Student: The target is an Hpt domain-containing protein from Butyrivibrio: MDINKIISQIKEIEGTDIETALSYCADDEEIYVETVQDFIEDDRGSAVNEAFIQEDIDSYHINAHALKNLCYTIGLVPLGDKAKELDDAAKAGDFGYIKAHNDELMKAYTDTVSRLTAILNK

The starting binder is a nanobody: QVQLQESGGGLVQAGGSLRLSCAASGYLDDDAPFAWYRQAPGKEREFVAAIFIGDLTFYADSVKGRFTISRDNAKNTVYLQMNSLKPEDTAVYYCAAVDFEGPEGETYWGQGTQVTVSS

Predicted structure:
Amino acid sequence: MDINKIISQIKEIEGTDIETALSYCADDEEIYVETVQDFIEDDRGSAVNEAFIQEDIDSYHINAHALKNLCYTIGLVPLGDKAKELDDAAKAGDFGYIKAHNDELMKAYTDTVSRLTAILNK
Amino acid sequence: QVQLQESGGGLVQAGGSLRLSCAASGYLDDDAPFAWYRQAPGKEREFVAAIFIGDLTFYADSVKGRFTISRDNAKNTVYLQMNSLKPEDTAVYYCAAVDFEGPEGETYWGQGTQVTVSS
Repeated sequence: MDINKIISQIKEIEGTDIETALSYCADDEEIYVETVQDFIEDDRGSAVNEAFIQEDIDSYHINAHALKNLCYTIGLVPLGDKAKELDDAAKAGDFGYIKAHNDELMKAYTDTVSRLTAILNK
Repeated sequence: QVQLQESGGGLVQAGGSLRLSCAASGYLDDDAPFAWYRQAPGKEREFVAAIFIGDLTFYADSVKGRFTISRDNAKNTVYLQMNSLKPEDTAVYYCAAVDFEGPEGETYWGQGTQVTVSS
């Protein structure tokens, strides 16, 4: 695994803030890369979408909140912002907003996971 | 505003064990990232262990296999179990936590707890 190449390629993802994310990982690039691998394996976006399908707003809140925190932990700011937006809607009981925007979050999530998976499989 | 309070430090003989606690007051996410750091006299603060979302754990090489980080969300508390202690582990131990309200998390630090390992 070429850590320097992986970090360089993750930096190419628009809006990524690796510098802040590294500060959470004791400035250790190997810890950071392992955290990215855990993000992919956790597959939290699928749990968010399952909660959407079930129309379970409490479960949606729990999982969108976790997705937001996971994204910010590894510096995926645009995806984290989308997750936060929908988590805020879930906390407000606004399922109408969630219905209007869940597809947008899922597309962004799937694209991001696909990019990260390709980077880590080099 | 989150406040962190460490406890469990003290004097212990080499080979002994201690368990540190870091209790959070105020609101903090159930899976908020936590870390333990330590600072020995005359040295820079150094990373010891971290626990991330999904209970993913990391350890500094110097403590790997001897220290275990864990959390109890019901008590809003993170622990550091320190086994096989060495004089080199003597330091003030600090916990830190990150609260994500936006893309740049706010980091909170405890005041520290002294661990002294005698030979």

Where do they meet?

Tutor: On a mostly helical surface. The binder's CDR3 lies against target Tyr24, Asn69, Tyr72, Thr73 and Val77. CDR2 covers a patch including target Ile31, Thr35, Asp38 and Leu70, while CDR1 reaches target His65 and Asn69. Numbering is sequential along each chain, not an antibody scheme. All structures and binding effects here are inferred by computation rather than observed.

Student: Each candidate faces the best design so far, the incumbent. Verdict on binder Thr107 to Trp?

Tutor: Predicted beneficial, so it is kept. This CDR3 threonine has no steady target contact, whereas tryptophan rests against target Tyr24. Its broad ring probably reaches surface that threonine cannot.

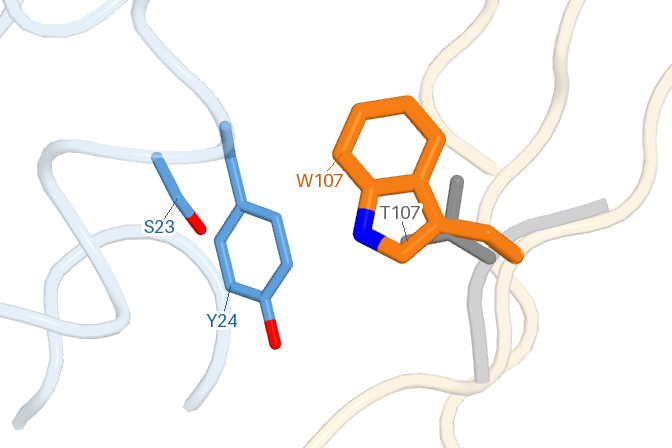
Thr107 to Trp beside target Ser23 and Tyr24, with the old side chain gray, the new one orange and target residues blue. Each close-up shows one of several predicted models, with close polar atoms joined by dashes; the discussion ignores those that don't recur across predictions.

Student: Is the Gly54 to Thr candidate a stronger binder than the incumbent?

Tutor: Yes, predicted far stronger, and it becomes the incumbent. The CDR2 glycine makes no lasting contact. Threonine hydrogen-bonds to target Asp38 and sits against both it and Asp42, apparently outweighing a lost contact between binder Leu56 and target Thr35.

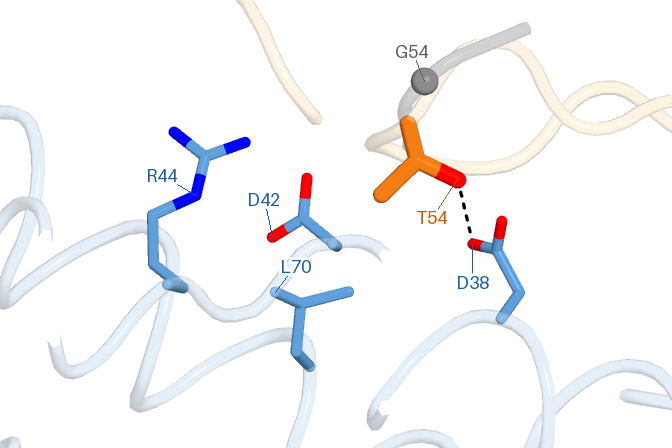
Gly54 to Thr, with target Asp38, Asp42, Arg44 and Leu70.

Student: Does Leu56 to Val make the binder stick better?

Tutor: No, modelled binding worsens, so leucine stays. Both CDR2 side chains touch target Asp38. With valine, however, binder Thr54 loses its packing against that aspartate, which may matter more than a new contact between binder Asp31 and target Ala66.

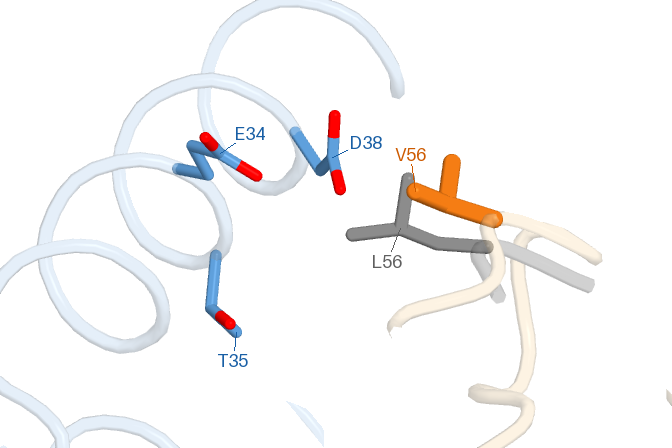
Leu56 to Val, with target Glu34, Thr35 and Asp38.

Student: Is Phe100 to Leu favourable or unfavourable?

Tutor: Neither; it is predicted neutral, and the incumbent stands. Leucine keeps this CDR3 position's contacts with target Tyr24, Asn69 and Tyr72, and its backbone hydrogen bond to Lys68, losing only Thr73. The aromatic ring itself seems dispensable.

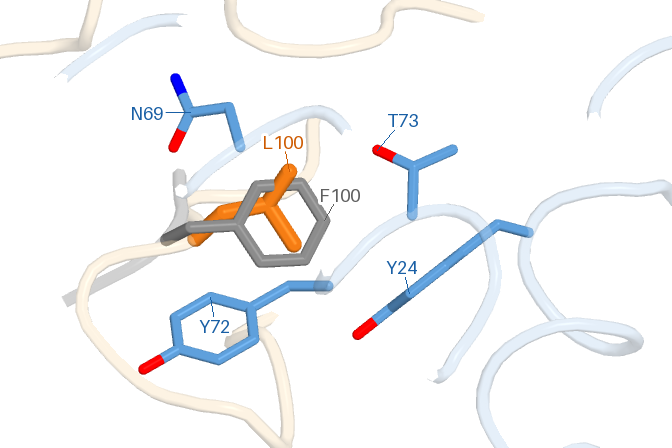
Phe100 to Leu, with target Tyr24, Asn69, Tyr72 and Thr73.

Student: What's the binding outcome of Pro33 to Phe together with Phe58 to Pro?

Tutor: A predicted improvement, and both carry forward. In CDR1, Pro33 only grazes target Thr73, while Phe33 settles against target Tyr24. In CDR2, Pro58 retains target Ile31 but gives up Glu34. Elsewhere, binder Asp31 gains contact with target His65 and Ala66 but loses a hydrogen bond to Asn69; binder Leu56 gains target Glu34, and binder Phe52 loses target Cys25. Neither substitution can be credited alone.

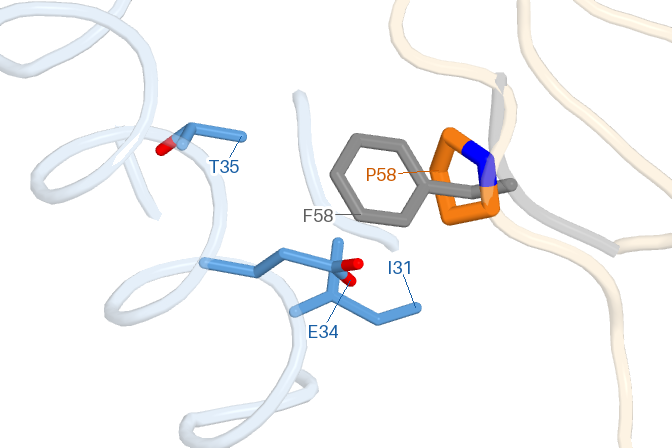
Phe58 to Pro, with target Ile31, Glu34 and Thr35.

Student: Verdict on Phe52 to Pro?

Tutor: Strongly detrimental in the prediction, so it is dropped. This CDR2 ring spans target Thr35 and Thr73, while proline holds no steady contact. Binder Asp31 also loses packing against target His65 and Asn69, and binder Thr54 against target Asp42, suggesting that the ring helps seat nearby residues.

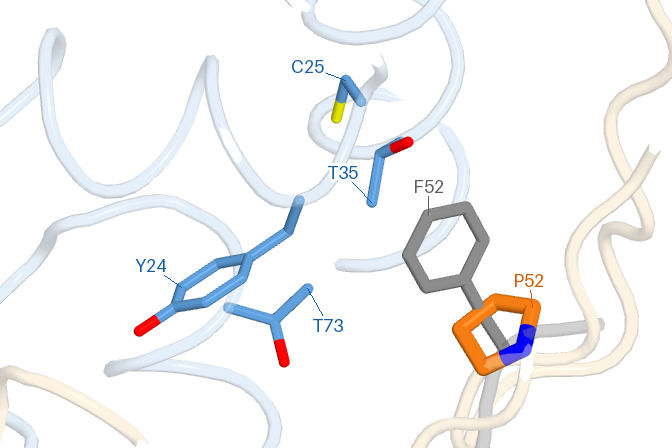
Phe52 to Pro, with target Tyr24, Cys25, Thr35 and Thr73.

Student: Is the Gly105 to Arg candidate stronger than the incumbent?

Tutor: No, predicted weaker, so glycine remains. This CDR3 position trades a backbone hydrogen bond to target Tyr24 for contact with target Tyr72. Binder Pro103 loses that same Tyr72, and binder Phe100 loses its backbone bond to target Lys68. The gains, including a salt bridge from binder Glu101 to that lysine, seem insufficient to offset the disturbed loop.

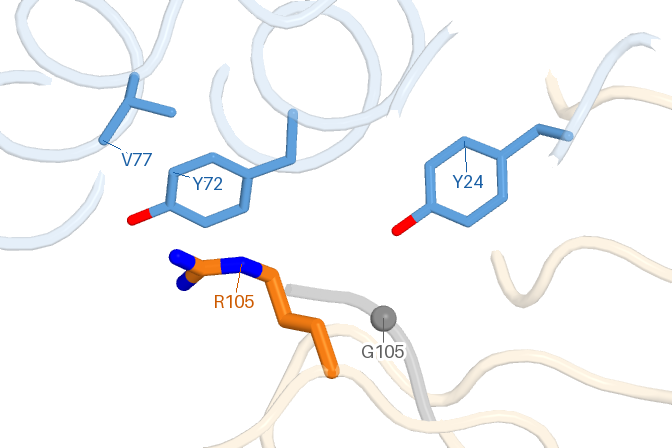
Gly105 to Arg, with target Tyr24, Tyr72 and Val77.

Student: Does Thr54 to Gln help the binder hold on?

Tutor: No, computed binding is worse, and threonine stays. Glutamine still meets target Asp42 but loses both the hydrogen bond and the packing with Asp38. Although polar, it may be too long to place its amide where the hydroxyl sits.

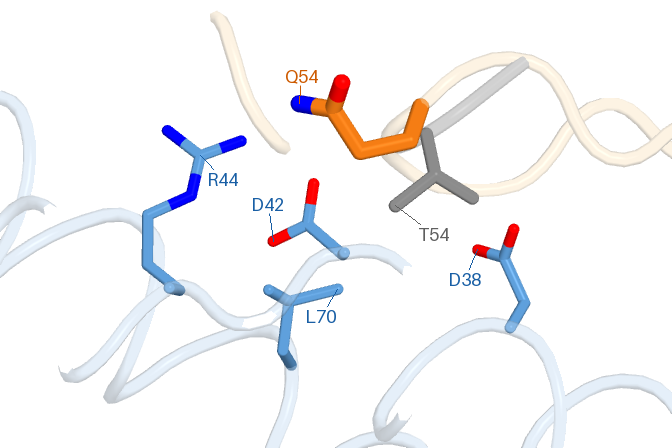
Thr54 to Gln, with target Asp38, Asp42, Arg44 and Leu70.

Student: Is Phe52 to Ser with Val98 to Met favourable or unfavourable?

Tutor: Predicted very unfavourable, so neither is kept. Serine loses the ring's contacts with target Thr35 and Thr73, while methionine in CDR3 touches target Tyr24 as valine does. Binder Asp31, Leu56 and Phe100 also lose packing. The missing ring is the likelier cause, though the pair does not isolate it.

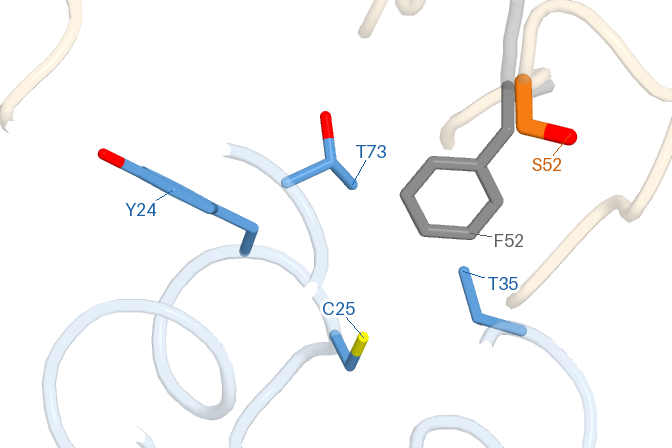
Phe52 to Ser, with target Tyr24, Cys25, Thr35 and Thr73.

Student: What's the binding outcome of Trp107 to Val?

Tutor: A large predicted reduction, so tryptophan stays. Valine loses target Tyr24 and finds no steady partner, although binder Phe33 gains target Thr73. Being hydrophobic is apparently not enough without the reach.

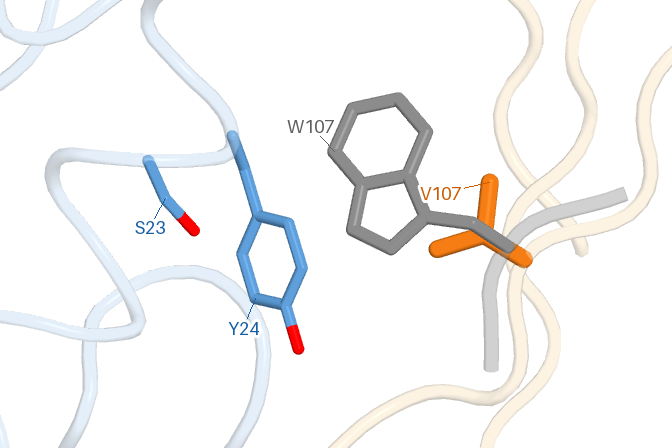
Trp107 to Val, with target Ser23 and Tyr24.

Student: Verdict on returning Thr54 to Gly?

Tutor: Predicted highly detrimental, and the incumbent holds. The hydrogen bond to target Asp38 disappears, along with the packing against Asp38 and Asp42. Threonine thus still appears important after the substitutions at binder positions 33 and 58.

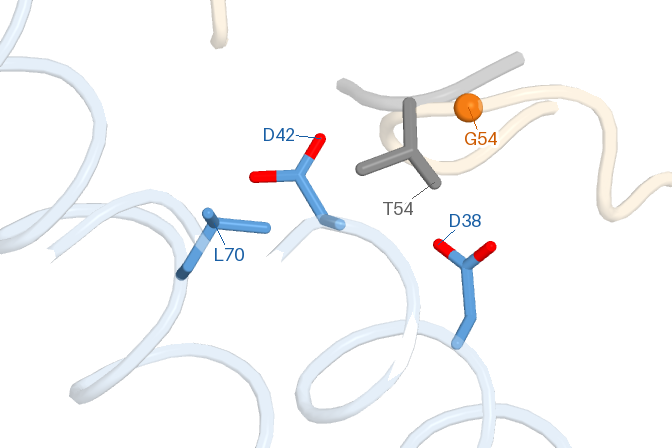
Thr54 to Gly, with target Asp38, Asp42 and Leu70.

Student: Is a candidate with Pro58 to Val and Gly102 to Val stronger than the incumbent?

Tutor: No, it is modelled as about equivalent, and neither is adopted. Binder position 58 touches target Ile31 either way, and position 102 in CDR3 only skims target Tyr72 either way. The backbone hydrogen bond to target Tyr24 passes from binder Gly105 to Glu104, which may be a roughly even exchange.

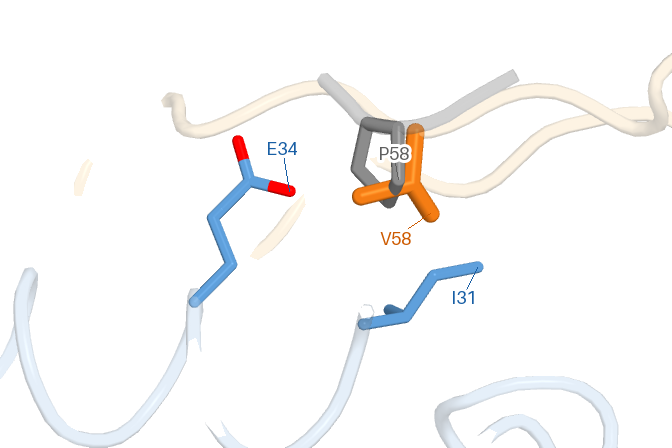
Pro58 to Val, with target Ile31 and Glu34.

Student: Do Phe52 to Leu and Leu56 to Gln together make the binder stick better?

Tutor: No, predicted binding is far worse, and both are discarded. Leu52 merely brushes target Thr35 and misses Thr73. Leu56 lies along target Glu34, Thr35 and Asp38, whereas Gln56 hardly reaches Asp38. Binder Asp31 loses packing too. Reduced nonpolar coverage by CDR2 is a plausible cause, but each substitution's share is unknown.

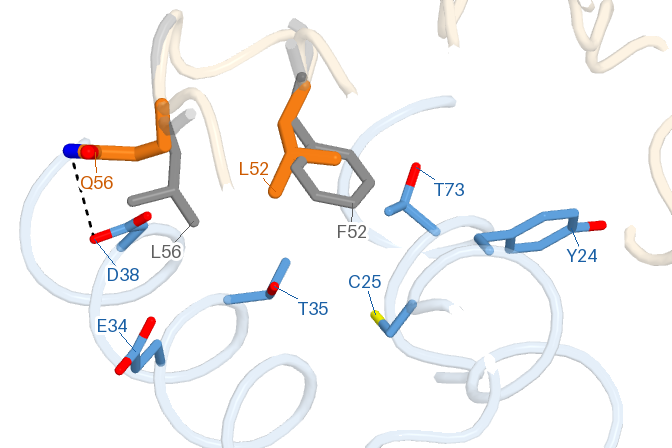
Leu56 to Gln and Phe52 to Leu, with target Tyr24, Cys25, Glu34, Thr35, Asp38 and Thr73.

Student: Is returning Trp107 to Thr favourable or unfavourable?

Tutor: Strongly unfavourable in the prediction, so tryptophan is retained. Threonine, like valine, leaves target Tyr24 without a contact from this position. The two are similar in size but differ in polarity, which points to size as the problem.

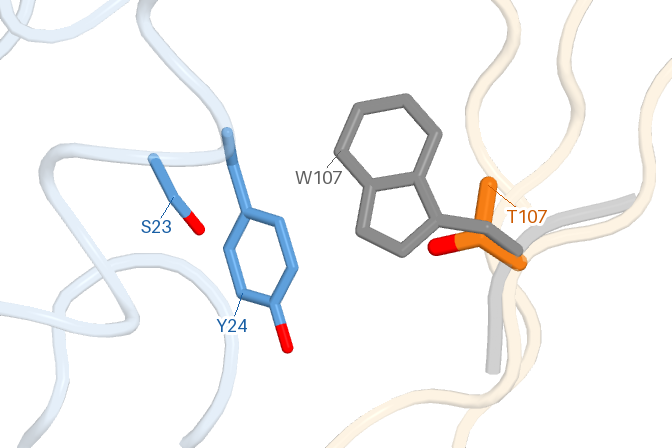
Trp107 to Thr, with target Ser23 and Tyr24.

Student: What's the binding outcome of Thr54 to Val with Pro103 to Lys?

Tutor: A large computed reduction, so neither carries forward. Valine has a methyl in place of threonine's hydroxyl; it touches target Asp42 and Leu70 but loses Asp38, hydrogen bond included. In CDR3, lysine keeps proline's contacts with target Tyr72 and Val77 and adds a salt bridge to Asp81. Losing Asp38 fits the other results at binder position 54, but losing proline's rigidity could also contribute.

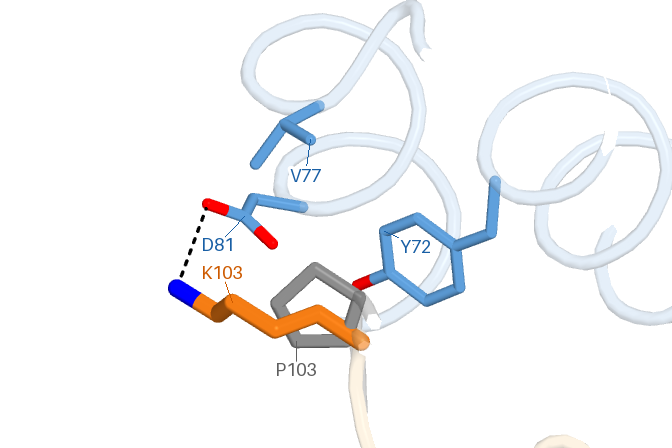
Pro103 to Lys, with target Tyr72, Val77 and Asp81.

Student: Verdict on Glu101 to Pro with Glu104 to Val?

Tutor: Predicted beneficial, and both CDR3 substitutions are kept. Position 101 only grazes target Lys84, before and after. Glu104 sits near the likewise negative target Asp17, whereas valine is uncharged and lightly touches target Thr20 and Tyr24. Less repulsion or a stiffer loop could explain the gain, but the two cannot be separated here.

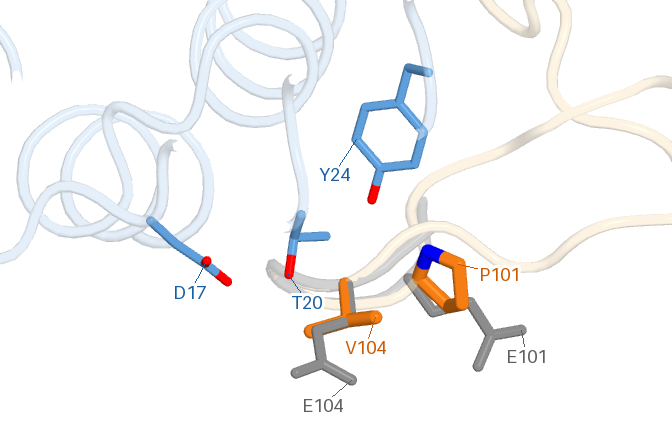
Glu104 to Val and Glu101 to Pro, with target Asp17, Thr20 and Tyr24.

Student: Which design is best overall?

Tutor: That last candidate: QVQLQESGGGLVQAGGSLRLSCAASGYLDDDAFFAWYRQAPGKEREFVAAIFITDLTPYADSVKGRFTISRDNAKNTVYLQMNSLKPEDTAVYYCAAVDFPGPVGEWYWGQGTQVTVSS

It carries Pro33 to Phe, Gly54 to Thr, Phe58 to Pro, Glu101 to Pro, Glu104 to Val and Thr107 to Trp. It is predicted to bind far better than the starting nanobody, with a confidently modelled interface.

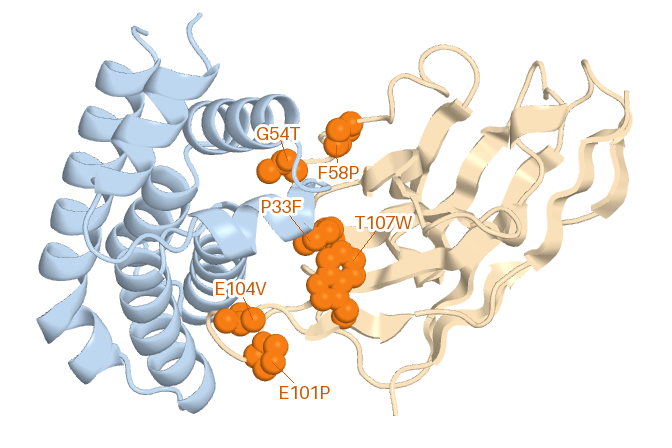
The final complex, with the target pale blue, the binder pale orange and side chains that differ from the start as orange spheres.

Student: What does this target want from a binder?

Tutor: The predictions favour three binder anchors: a large aromatic at 107 against target Tyr24, threonine at 54 hydrogen-bonding to target Asp38, and phenylalanine at 52 across target Thr35 and Thr73. Around them, they favour leucine over valine at binder position 56 and glycine over arginine at 105. Binder Phe33 with Pro58 helps as a pair, as does Pro101 with Val104, which removes a negative charge near target Asp17. Binder position 100 accepts either phenylalanine or leucine.

They argue against shrinking the binder's rings at 52 or 107, or giving up the hydroxyl at 54. They also discourage trading established contacts for a salt bridge, since both candidates that gain one are predicted to bind more weakly.